# Refining a nanobody against a DUF771 protein

The target is a DUF771 domain-containing protein from Limosilactobacillus fermentum.

Target sequence: MMNKHKKHGGNEVLIELSESDYRRIAAELQPYLGQQPGVGWLRLADARPGLFANKSPTWIRTFIFDEFPEINIESGSEEAWVMNAHGKGKATQVYVPRARKWLDDHFDEIDWDAKL

Starting nanobody sequence: QVQLQESGGGLVQAGGSLRLSCAASGSISSIDFMGWYRQAPGKQRELVAVIPGGNINYADSVKGRFTISRDNAKNTVYLQMDSLRPEDTAVYYCNAIIGRDPSGTYWGQGTQVTVSS

Computed backbone of the complex, before any changes:
């Protein structure tokens, strides 16, 4: 229980927040908190410079994620390193240790000069 | 050097509940990913629920019925399965990625879940 005094008529306003208010605030934040990367994970935007030669998200999805479905976590493959490859309301994330090795191993299989 | 031990599978009537557990033991540097996959006879293994930190992800077919949770102190992941349906019948596998080594993927032995109508 979070009871705080309310002050009226000055520049100071103490907001009284109930437990239900905190639960509502947490629910409003959950989509953003649920998008935070875990240990070893980066959001796609943050991974672009170090892993993808700064290619656009659309380029990466088209010429890497769509071409190698085994890299998606949903596949259950031991080669998987991408979660939410198409976003669709969830942040696309990559598991950096595996992504780095996989991209090195498959460098010649990716057409880095491909155009959208 | 890392083992995943699954428990909690069994036979249950449609509409019933089961709780699966998966404990990781051995030389654990960090757990970067834990989750559950399942494989029904004649089908490909599919993701059920995963928890790579605070970003929980569920297969659409189980949303609202299954809840994944993790006890980091015990290196254990749980899957609470409610409102079970015959199509949930499968071998359920625990999966973990340990450390940041690309070869650090581990699977449990699988636990059978059978939902009778």
């Amino acid at each position: 229980m979070m009871n705080k005094h309310k002050k009226h008529g000055g520049n100071e306003v103490l907001i009284e927040l109930s437990e239900s208010d905190y639960r509502r605030i947490a629910a409003e934040l959950q989509p953003y908190l649920g998008q935070q990367p875990g240990v070893g994970w980066l959001r796609l935007a943050d991974a672009r410079p170090g892993l993808f030669a700064n290619k656009s998200p659309t380029w990466i999805r088209t010429f890497i994620f769509d071409e190698f479905p085994e890299i998606n976590i949903e596949s259950g493959s031991e080669e998987a390193w991408v979660m939410n490859a198409h976003g669709k309301g969830k942040a696309t994330q990559v598991y950096v240790p595996r992504a780095r090795k996989w991209l090195d191993d498959h460098f010649d299989e990716i057409d880095w000069d491909a155009k959208l | 050097q890392v083992q995943l031990q699954e428990s909690g599978g069994g036979l249950v009537q449609a509409g019933g509940s089961l709780r699966l557990s998966c404990a990781a033991s051995g030389s654990i540097s960090s757990i970067d990913f834990m989750g559950w996959y399942r494989q029904a006879p004649g089908k490909q293994r599919e993701l059920v629920a995963v928890i790579p930190g605070g970003n929980i992800n569920y297969a659409d077919s189980v949303k609202g019925r299954f809840t994944i949770s993790r006890d980091n102190a015990k290196n254990t992941v749980y899957l609470q399965m409610d409102s079970l349906r015959p199509e949930d019948t499968a071998v359920y596998y625990c999966n973990a990625i340990i450390g940041r080594d690309p070869s650090g993927t581990y699977w449990g032995q699988g636990t059978q879940v059978t939902v009778s109508s």

The site on the target spans strand residues Trp41, Gln93 and Tyr95, helical residues including Ile73, Pro97 and Arg98, and loops carrying Val39, Glu78, Met83 and Lys90. The binder meets it with its framework and its three complementarity-determining loops, CDR1 to CDR3. Numbering is sequential along each chain and follows no antibody scheme. All structures and outcomes described here are predictions from a structural model, plausible but unverified by experiment.

## Round 1: Phe33Tyr and Tyr58Arg

In the starting binder, Phe33 of CDR1 rests against target Trp41 and Ile73, while Tyr58 of CDR2 grazes target Lys90. Under Phe33Tyr and Tyr58Arg, predicted affinity for the target drops sharply, so the starting design remains the parent sequence. No reliable bound structure emerges, and either substitution could be responsible.

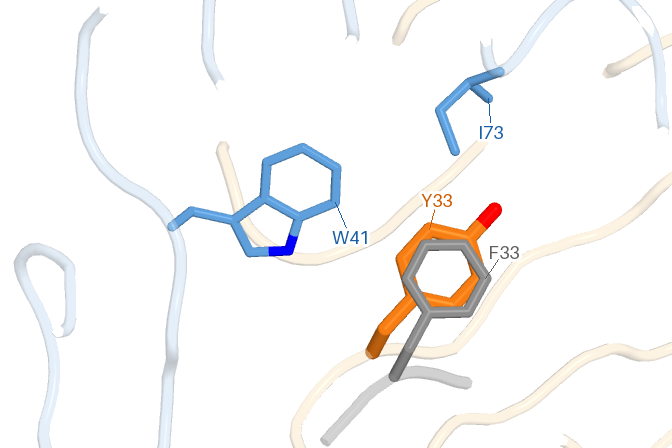
Phe33Tyr with target Trp41 and Ile73, showing the old side chain in gray, the new one in orange and target residues in blue. Throughout, dashed lines are the polar contacts of just the one model drawn; the discussion ignores those that don't recur across predictions.

## Round 2: Phe33Tyr and Thr105Ser

Phe33Tyr is now paired with Thr105Ser, which trims a CDR3 residue that hydrogen-bonds to target Arg98. The pair renders the binder far less potent in the model and is discarded. Again the binder cannot be placed with confidence. Suspicion falls on the shared tyrosine, whose hydroxyl may fit poorly against target Trp41 and Ile73, although neither round isolates it.

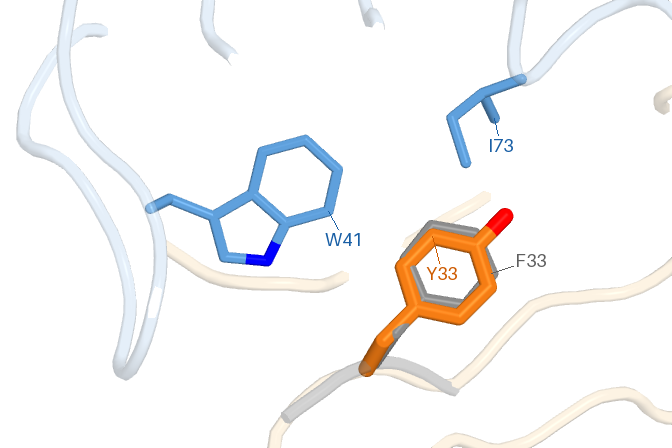
Phe33Tyr, overlaid on the parent's pose, with target Trp41 and Ile73.

## Round 3: Pro52Leu and Ser103Thr

Binder Pro52 in CDR2 lies against target Trp41 and Met83, while Ser103 in CDR3 has no stable contact. According to the prediction, Pro52Leu and Ser103Thr make the binder better at holding the target, and both enter the parent sequence.

Leu52 keeps the proline's partners and reaches target Gln93, while Thr103 brushes target Arg98. Binder Asp32 moves from target Trp41 and Tyr95 to Gly38 and Val39, and binder Ile56 gains a backbone hydrogen bond to target Lys90. Leucine plausibly covers the nonpolar surface more fully, though the credit belongs to the pair.

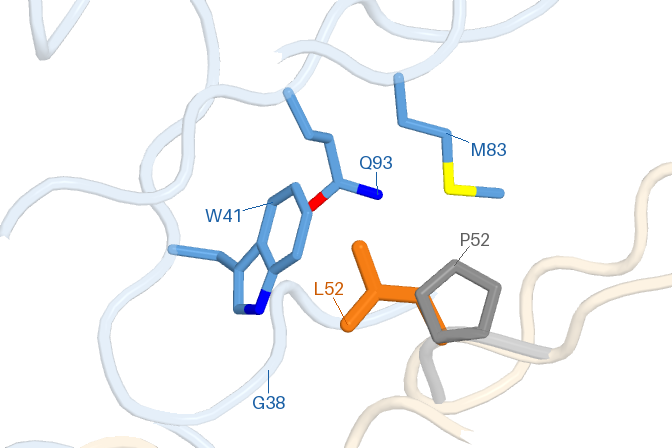
Pro52Leu with target Gly38, Trp41, Met83 and Gln93.

## Round 4: Ser30Ala and Gly104Arg

Binder Ser30 in CDR1 makes no lasting contact, and Gly104 in CDR3 only skims target Arg98. What Ser30Ala and Gly104Arg do to computed binding is reduce it greatly, and neither is kept. There is no dependable complex to inspect. An arginine might repel Arg98 or distort the loop, but that is conjecture.

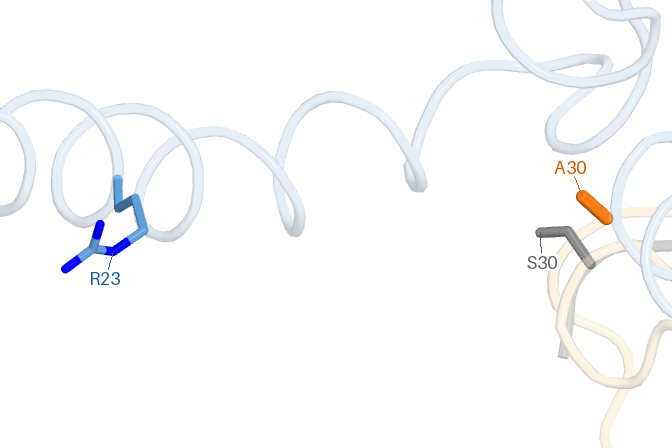
Ser30Ala with target Arg23.

## Round 5: Arg100Glu and Pro102Leu

In the binder's CDR3, Arg100 lightly touches target Tyr95, while Pro102 sits against target Pro97 and makes a backbone hydrogen bond to Arg98. For the variant with Arg100Glu and Pro102Leu, the expected strength of binding shrinks severely, and the parent sequence stands. With no trustworthy pose, this round cannot separate the charge reversal from the loss of proline.

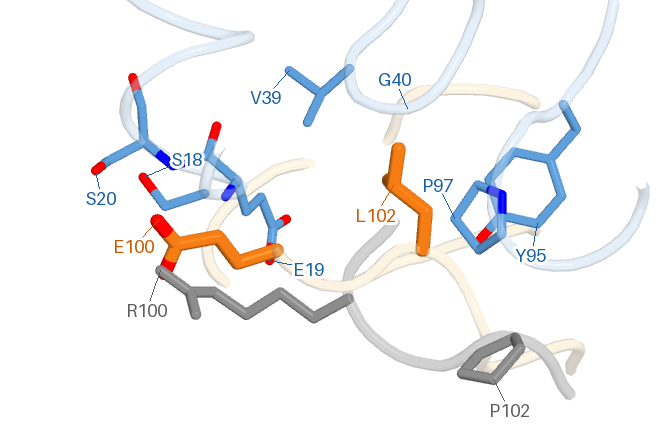
Pro102Leu and Arg100Glu with target residues including Val39, Tyr95 and Pro97.

## Round 6: Leu52Pro and Arg100Glu

Leu52Pro removes the leucine that touches target Trp41, Met83 and Gln93, and Arg100Glu again reverses the charge near target Tyr95. Under these substitutions, modelled affinity goes down, and both are dropped. Pro52 falls short of Gln93, Glu100 finds no stable partner, and binder Asp32 returns to its original contacts. This reversal of round 3 supports the inference that leucine suits position 52.

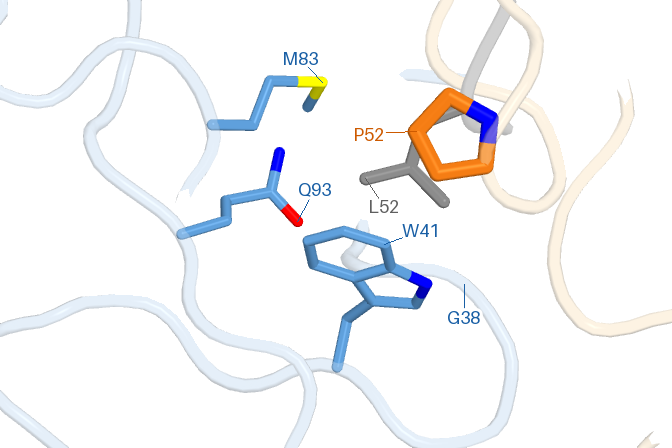
Leu52Pro with target Gly38, Trp41, Met83 and Gln93.

## Round 7: Pro102Leu

Pro102Leu now comes alone, replacing the binder proline that engages target Pro97 and Arg98. It renders the binder much less potent in the prediction and is not retained. No credible pose results, so this substitution suffices to explain round 5. As CDR3 stands in this parent sequence, its shape may depend on the proline's rigid ring.

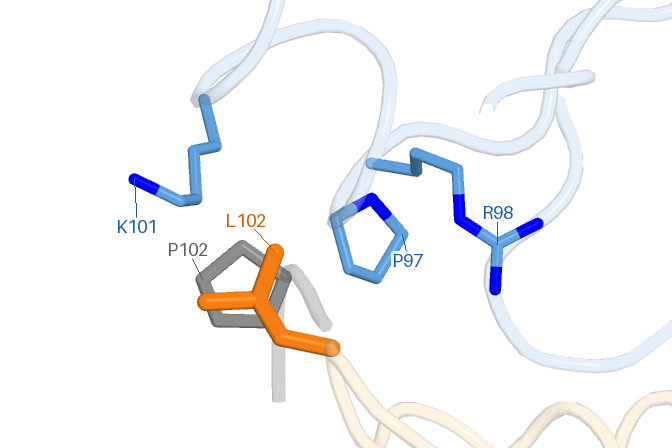
Pro102Leu with target Pro97, Arg98 and Lys101.

## Round 8: Ile98Gly

Ile98Gly strips the side chain from a CDR3 residue that makes a backbone hydrogen bond to target Tyr95. According to the prediction, it makes the binder better at holding the target, and it joins the parent sequence.

Gly98 itself hardly touches Tyr95, but the loop's backbone bonds rearrange. Target Tyr95 now bonds to binder Pro102 instead of residues 98, 99 and 101, and target Arg98 passes from binder Pro102 to Thr103. Binder Thr105 also meets target Glu78. Glycine's conformational freedom probably lets the loop settle more comfortably.

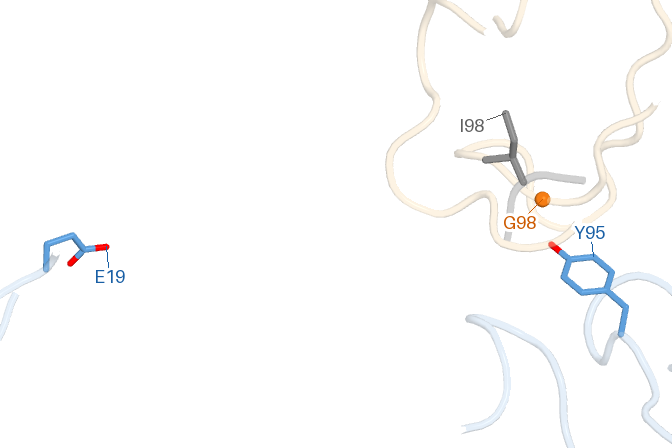
Ile98Gly with target Glu19 and Tyr95.

## Round 9: Pro102Met and Gly104Gln

Binder Pro102 now bonds to target Tyr95 and leans on Pro97, while binder Gly104 grazes target Arg98. The predicted effect of Pro102Met and Gly104Gln is to reduce binding greatly, so the parent sequence is unchanged. The binder shifts, neither new residue holds the target, and CDR1 loses contacts with target Gly38, Val39 and Met83. As in round 4, position 104 may need glycine, but it is not varied alone.

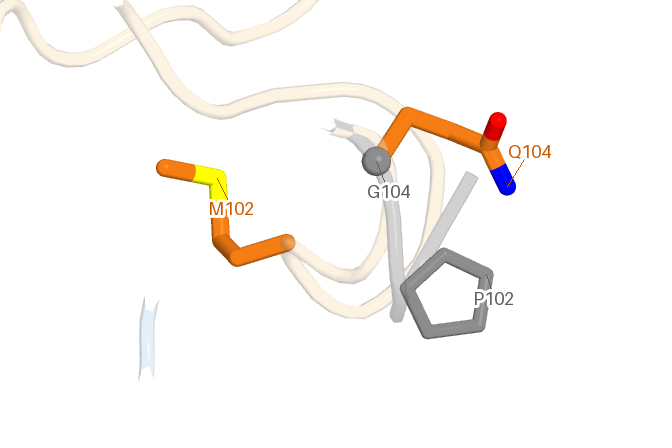
Pro102Met and Gly104Gln, with no target residue near enough to draw.

## Round 10: Ile97Ser

Binder Ile97 in CDR3 lies against the aromatic target residues Trp41 and Tyr95. For the Ile97Ser variant, the computed strength of binding shrinks markedly, and it is set aside. Ser97 hydrogen-bonds to target Arg98, but the binder moves and its CDR1 contacts are reshuffled. A small polar side chain apparently cannot replace hydrophobic bulk against these rings.

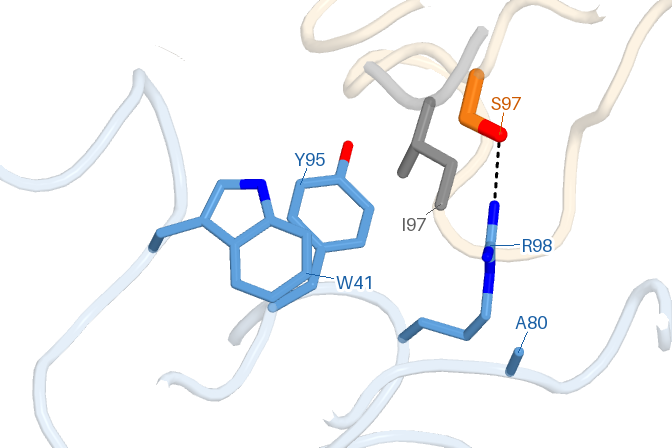
Ile97Ser with target Trp41, Ala80, Tyr95 and Arg98.

## Round 11: Ile56Val

Ile56Val shortens a CDR2 residue that holds target Lys90 through a backbone hydrogen bond. Under this substitution, predicted affinity goes down, so isoleucine stays. The bond survives and binder Trp107 gains another to target Glu78, but binder Val50, Ile97 and Trp107 lose contact with target Ile73, Trp41 and Gly76, respectively. The larger side chain may support the interface indirectly.

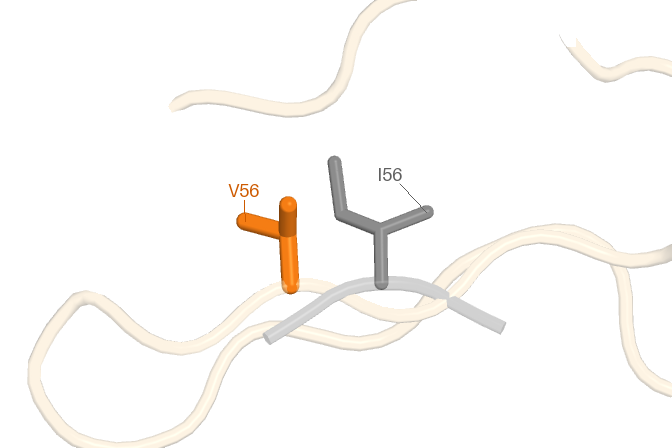
Ile56Val, with no target residue within drawing range.

## Round 12: Ile56Asp

Ile56Asp puts a negative charge on the same binder residue, bonded through the backbone to target Lys90. It renders the binder far less potent in the model and is rejected. The backbone bond again persists, but despite new contacts elsewhere, binder Leu47 and Val50 leave target Ile73, and binder Ile97 leaves target Trp41. Taken with valine, this suggests that nonpolar bulk matters more here than a charge complementary to the lysine.

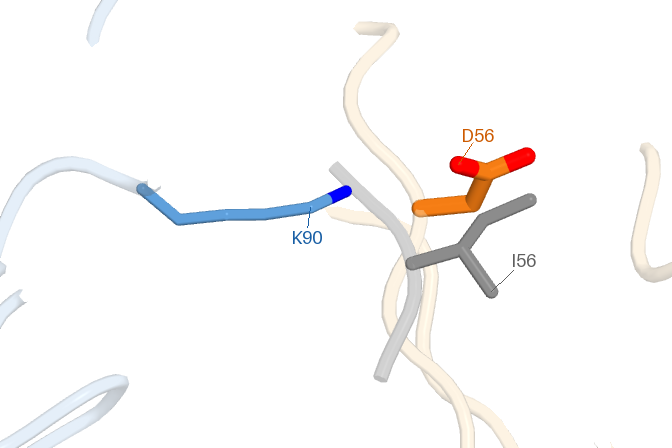
Ile56Asp with target Lys90.

## Round 13: Ser30Asp and Pro102Arg

Binder Ser30 now touches target Val39, and binder Pro102 engages target Tyr95 and Pro97. According to the prediction, Ser30Asp and Pro102Arg leave the binder about as good at holding the target, and the parent sequence is retained. Asp30 still touches Val39, while Arg102 keeps the backbone bond to Tyr95 but loses Pro97. Proline thus seems dispensable in the loop containing Gly98, unless the two substitutions offset each other.

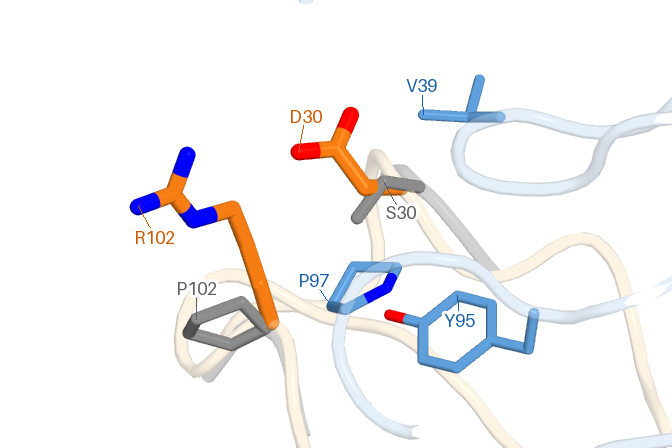
Pro102Arg and Ser30Asp with target Val39, Tyr95 and Pro97.

## Round 14: Phe33Ser and Ile97Val

Binder Phe33 spans target Trp41, Ile73 and Met83, and binder Ile97 meets target Trp41 and Tyr95. What Phe33Ser and Ile97Val do to modelled binding is reduce it drastically, and neither is carried forward. No convincing complex forms. Shrinking both side chains probably removes too much hydrophobic contact around Trp41.

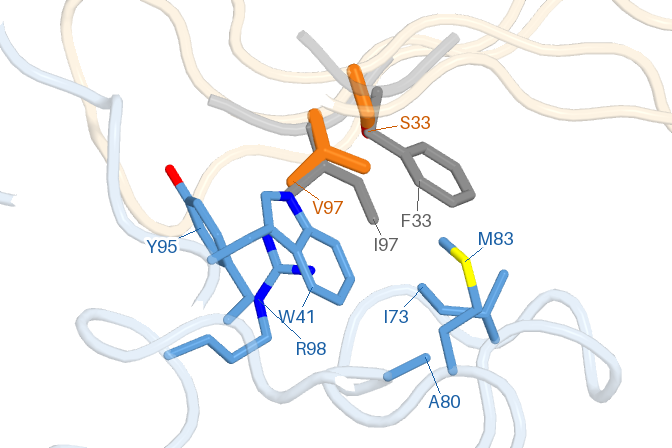
Ile97Val and Phe33Ser with target residues including Trp41, Ile73, Met83 and Tyr95.

## Round 15: Ile97Phe and Pro102Leu

Ile97Phe enlarges the binder side chain on target Trp41 and Tyr95, while Pro102Leu replaces the proline beside target Tyr95 and Pro97. For this variant, the predicted strength of binding grows, and it becomes the parent sequence.

Phe97 keeps both aromatic partners and adds target Ile73. Leu102 preserves the proline's contacts and reaches target Val39, and binder Gly98 gains a backbone bond to Tyr95. Broader nonpolar contact probably outweighs a few losses elsewhere, though neither substitution can be credited alone. The contrast with round 7 suggests that Leu102 depends on its neighbors, perhaps Gly98, Phe97 or both.

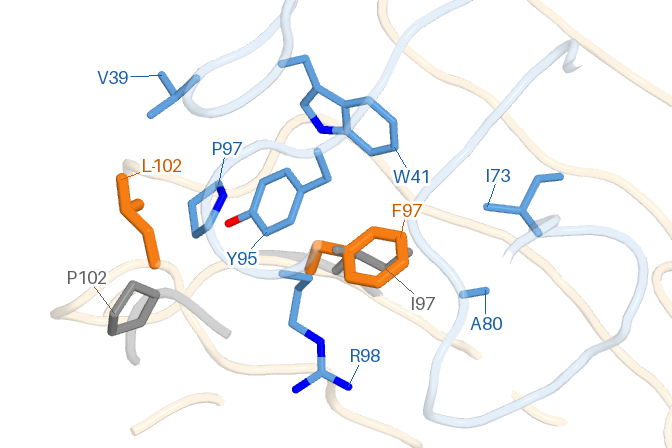
Ile97Phe and Pro102Leu with target residues including Val39, Trp41, Ile73, Tyr95 and Pro97.

## Round 16: Gly54Asn and Thr105Ser

Binder Gly54 in CDR2 has no regular partner, and Thr105 only brushes target Glu78 and Arg98. Under Gly54Asn and Thr105Ser, expected affinity falls, and the pair is dropped. Asn54 grazes target Gly34 and Ser105 behaves much like the threonine. Binder Gly98 loses its bond to target Tyr95 and binder Leu102 parts from target Val39, for reasons the local contacts do not explain.

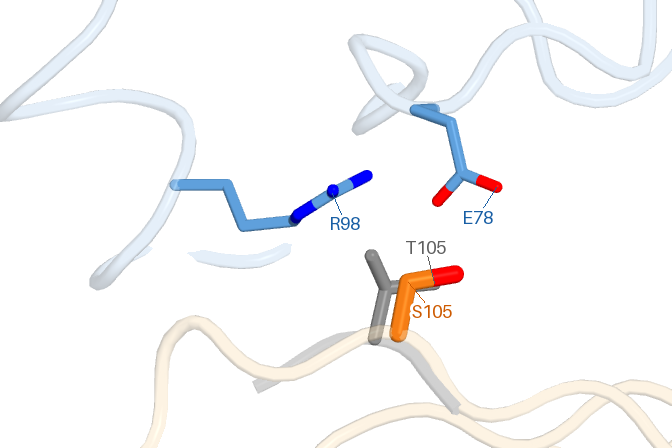
Thr105Ser with target Glu78 and Arg98.

## Round 17: Asp32Gln and Asn55Thr

Binder Asp32 in CDR1 lies on target Gly38 and hydrogen-bonds to the Val39 backbone, while binder Asn55 in CDR2 skims target Met83 and Gln93. Asp32Gln and Asn55Thr render the binder much less potent in the prediction and are not kept. Gln32 touches Gly38 and Val39 without the hydrogen bond, and Thr55 settles against Met83. Binder Gly98 and Leu102 lose the same contacts as in round 16. The short aspartate may be better placed to bond to the target backbone, although Thr55 could share the blame.

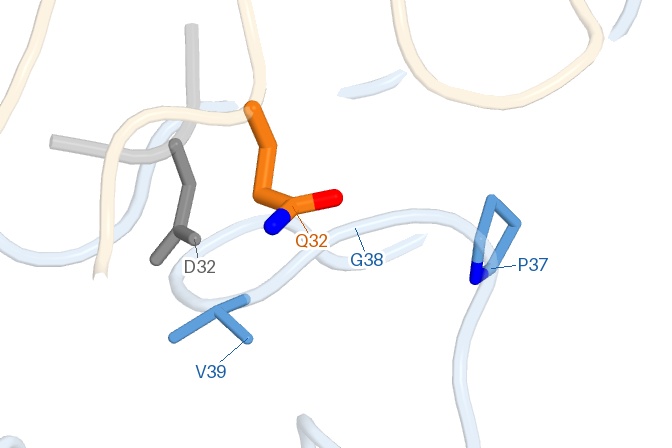
Asp32Gln with target Pro37, Gly38 and Val39.

## Round 18: Phe33Ile and Phe97Ile

Binder Phe33 and Phe97 both contact target Trp41 and Ile73, with the first also reaching Met83 and the second Tyr95. According to the prediction, Phe33Ile and Phe97Ile make the binder far worse at holding the target, and the parent sequence stands. The model finds no reliable pose. Because isoleucine served at position 97 in earlier parents, losing the ring at 33 is the likelier cause, though Leu102 may also rely on Phe97.

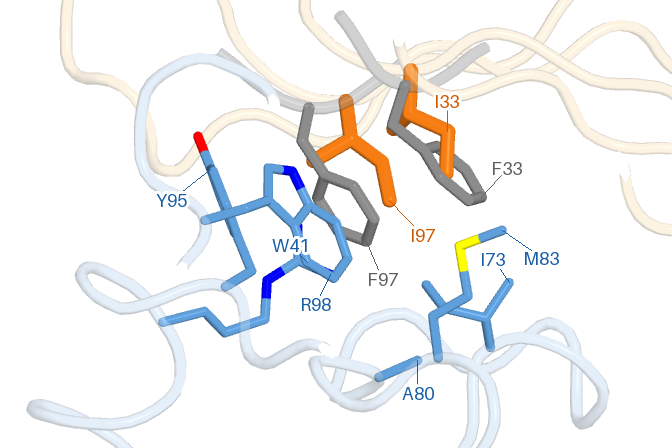
Phe97Ile and Phe33Ile with target residues including Trp41, Ile73, Met83 and Tyr95.

## The resulting design and what the target favors

The best design is that of round 15, which carries Pro52Leu, Ile97Phe, Ile98Gly, Pro102Leu and Ser103Thr and is predicted to bind far better than the starting nanobody.

Final sequence: QVQLQESGGGLVQAGGSLRLSCAASGSISSIDFMGWYRQAPGKQRELVAVILGGNINYADSVKGRFTISRDNAKNTVYLQMDSLRPEDTAVYYCNAFGGRDLTGTYWGQGTQVTVSS

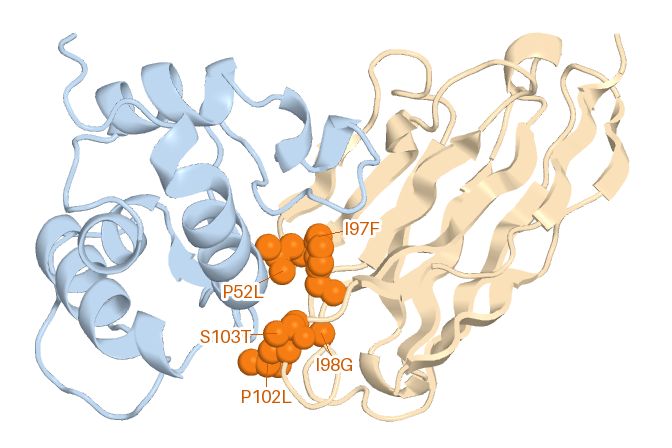
The final complex, with the target in pale blue, the binder in pale orange and side chains that differ from the start as orange spheres.

The predictions favor large hydrophobic side chains over target Trp41, Ile73, Met83 and Tyr95, supplied by phenylalanine at binder positions 33 and 97 and leucine at 52. Framework residues Tyr37, Leu47 and Val50 add further contact with Ile73.

Polar contacts complete the modelled interface. Binder Asp32 bonds to the backbone of target Val39, binder Asn57 bonds to target Asn84 and Lys90, and binder Arg45 forms a salt bridge with target Glu78. In CDR3, the predictions favor glycine at 98, with backbone bonds from the loop to target Tyr95 and Arg98. Leucine at 102 appears in a favored design only alongside Gly98 and Phe97.

The clearest things to avoid in the binder are a small polar residue at 97 and a shorter or acidic one at 56. On the less certain evidence of paired substitutions, the predictions also favor leaving Asp32, Phe33 and Gly104 in place.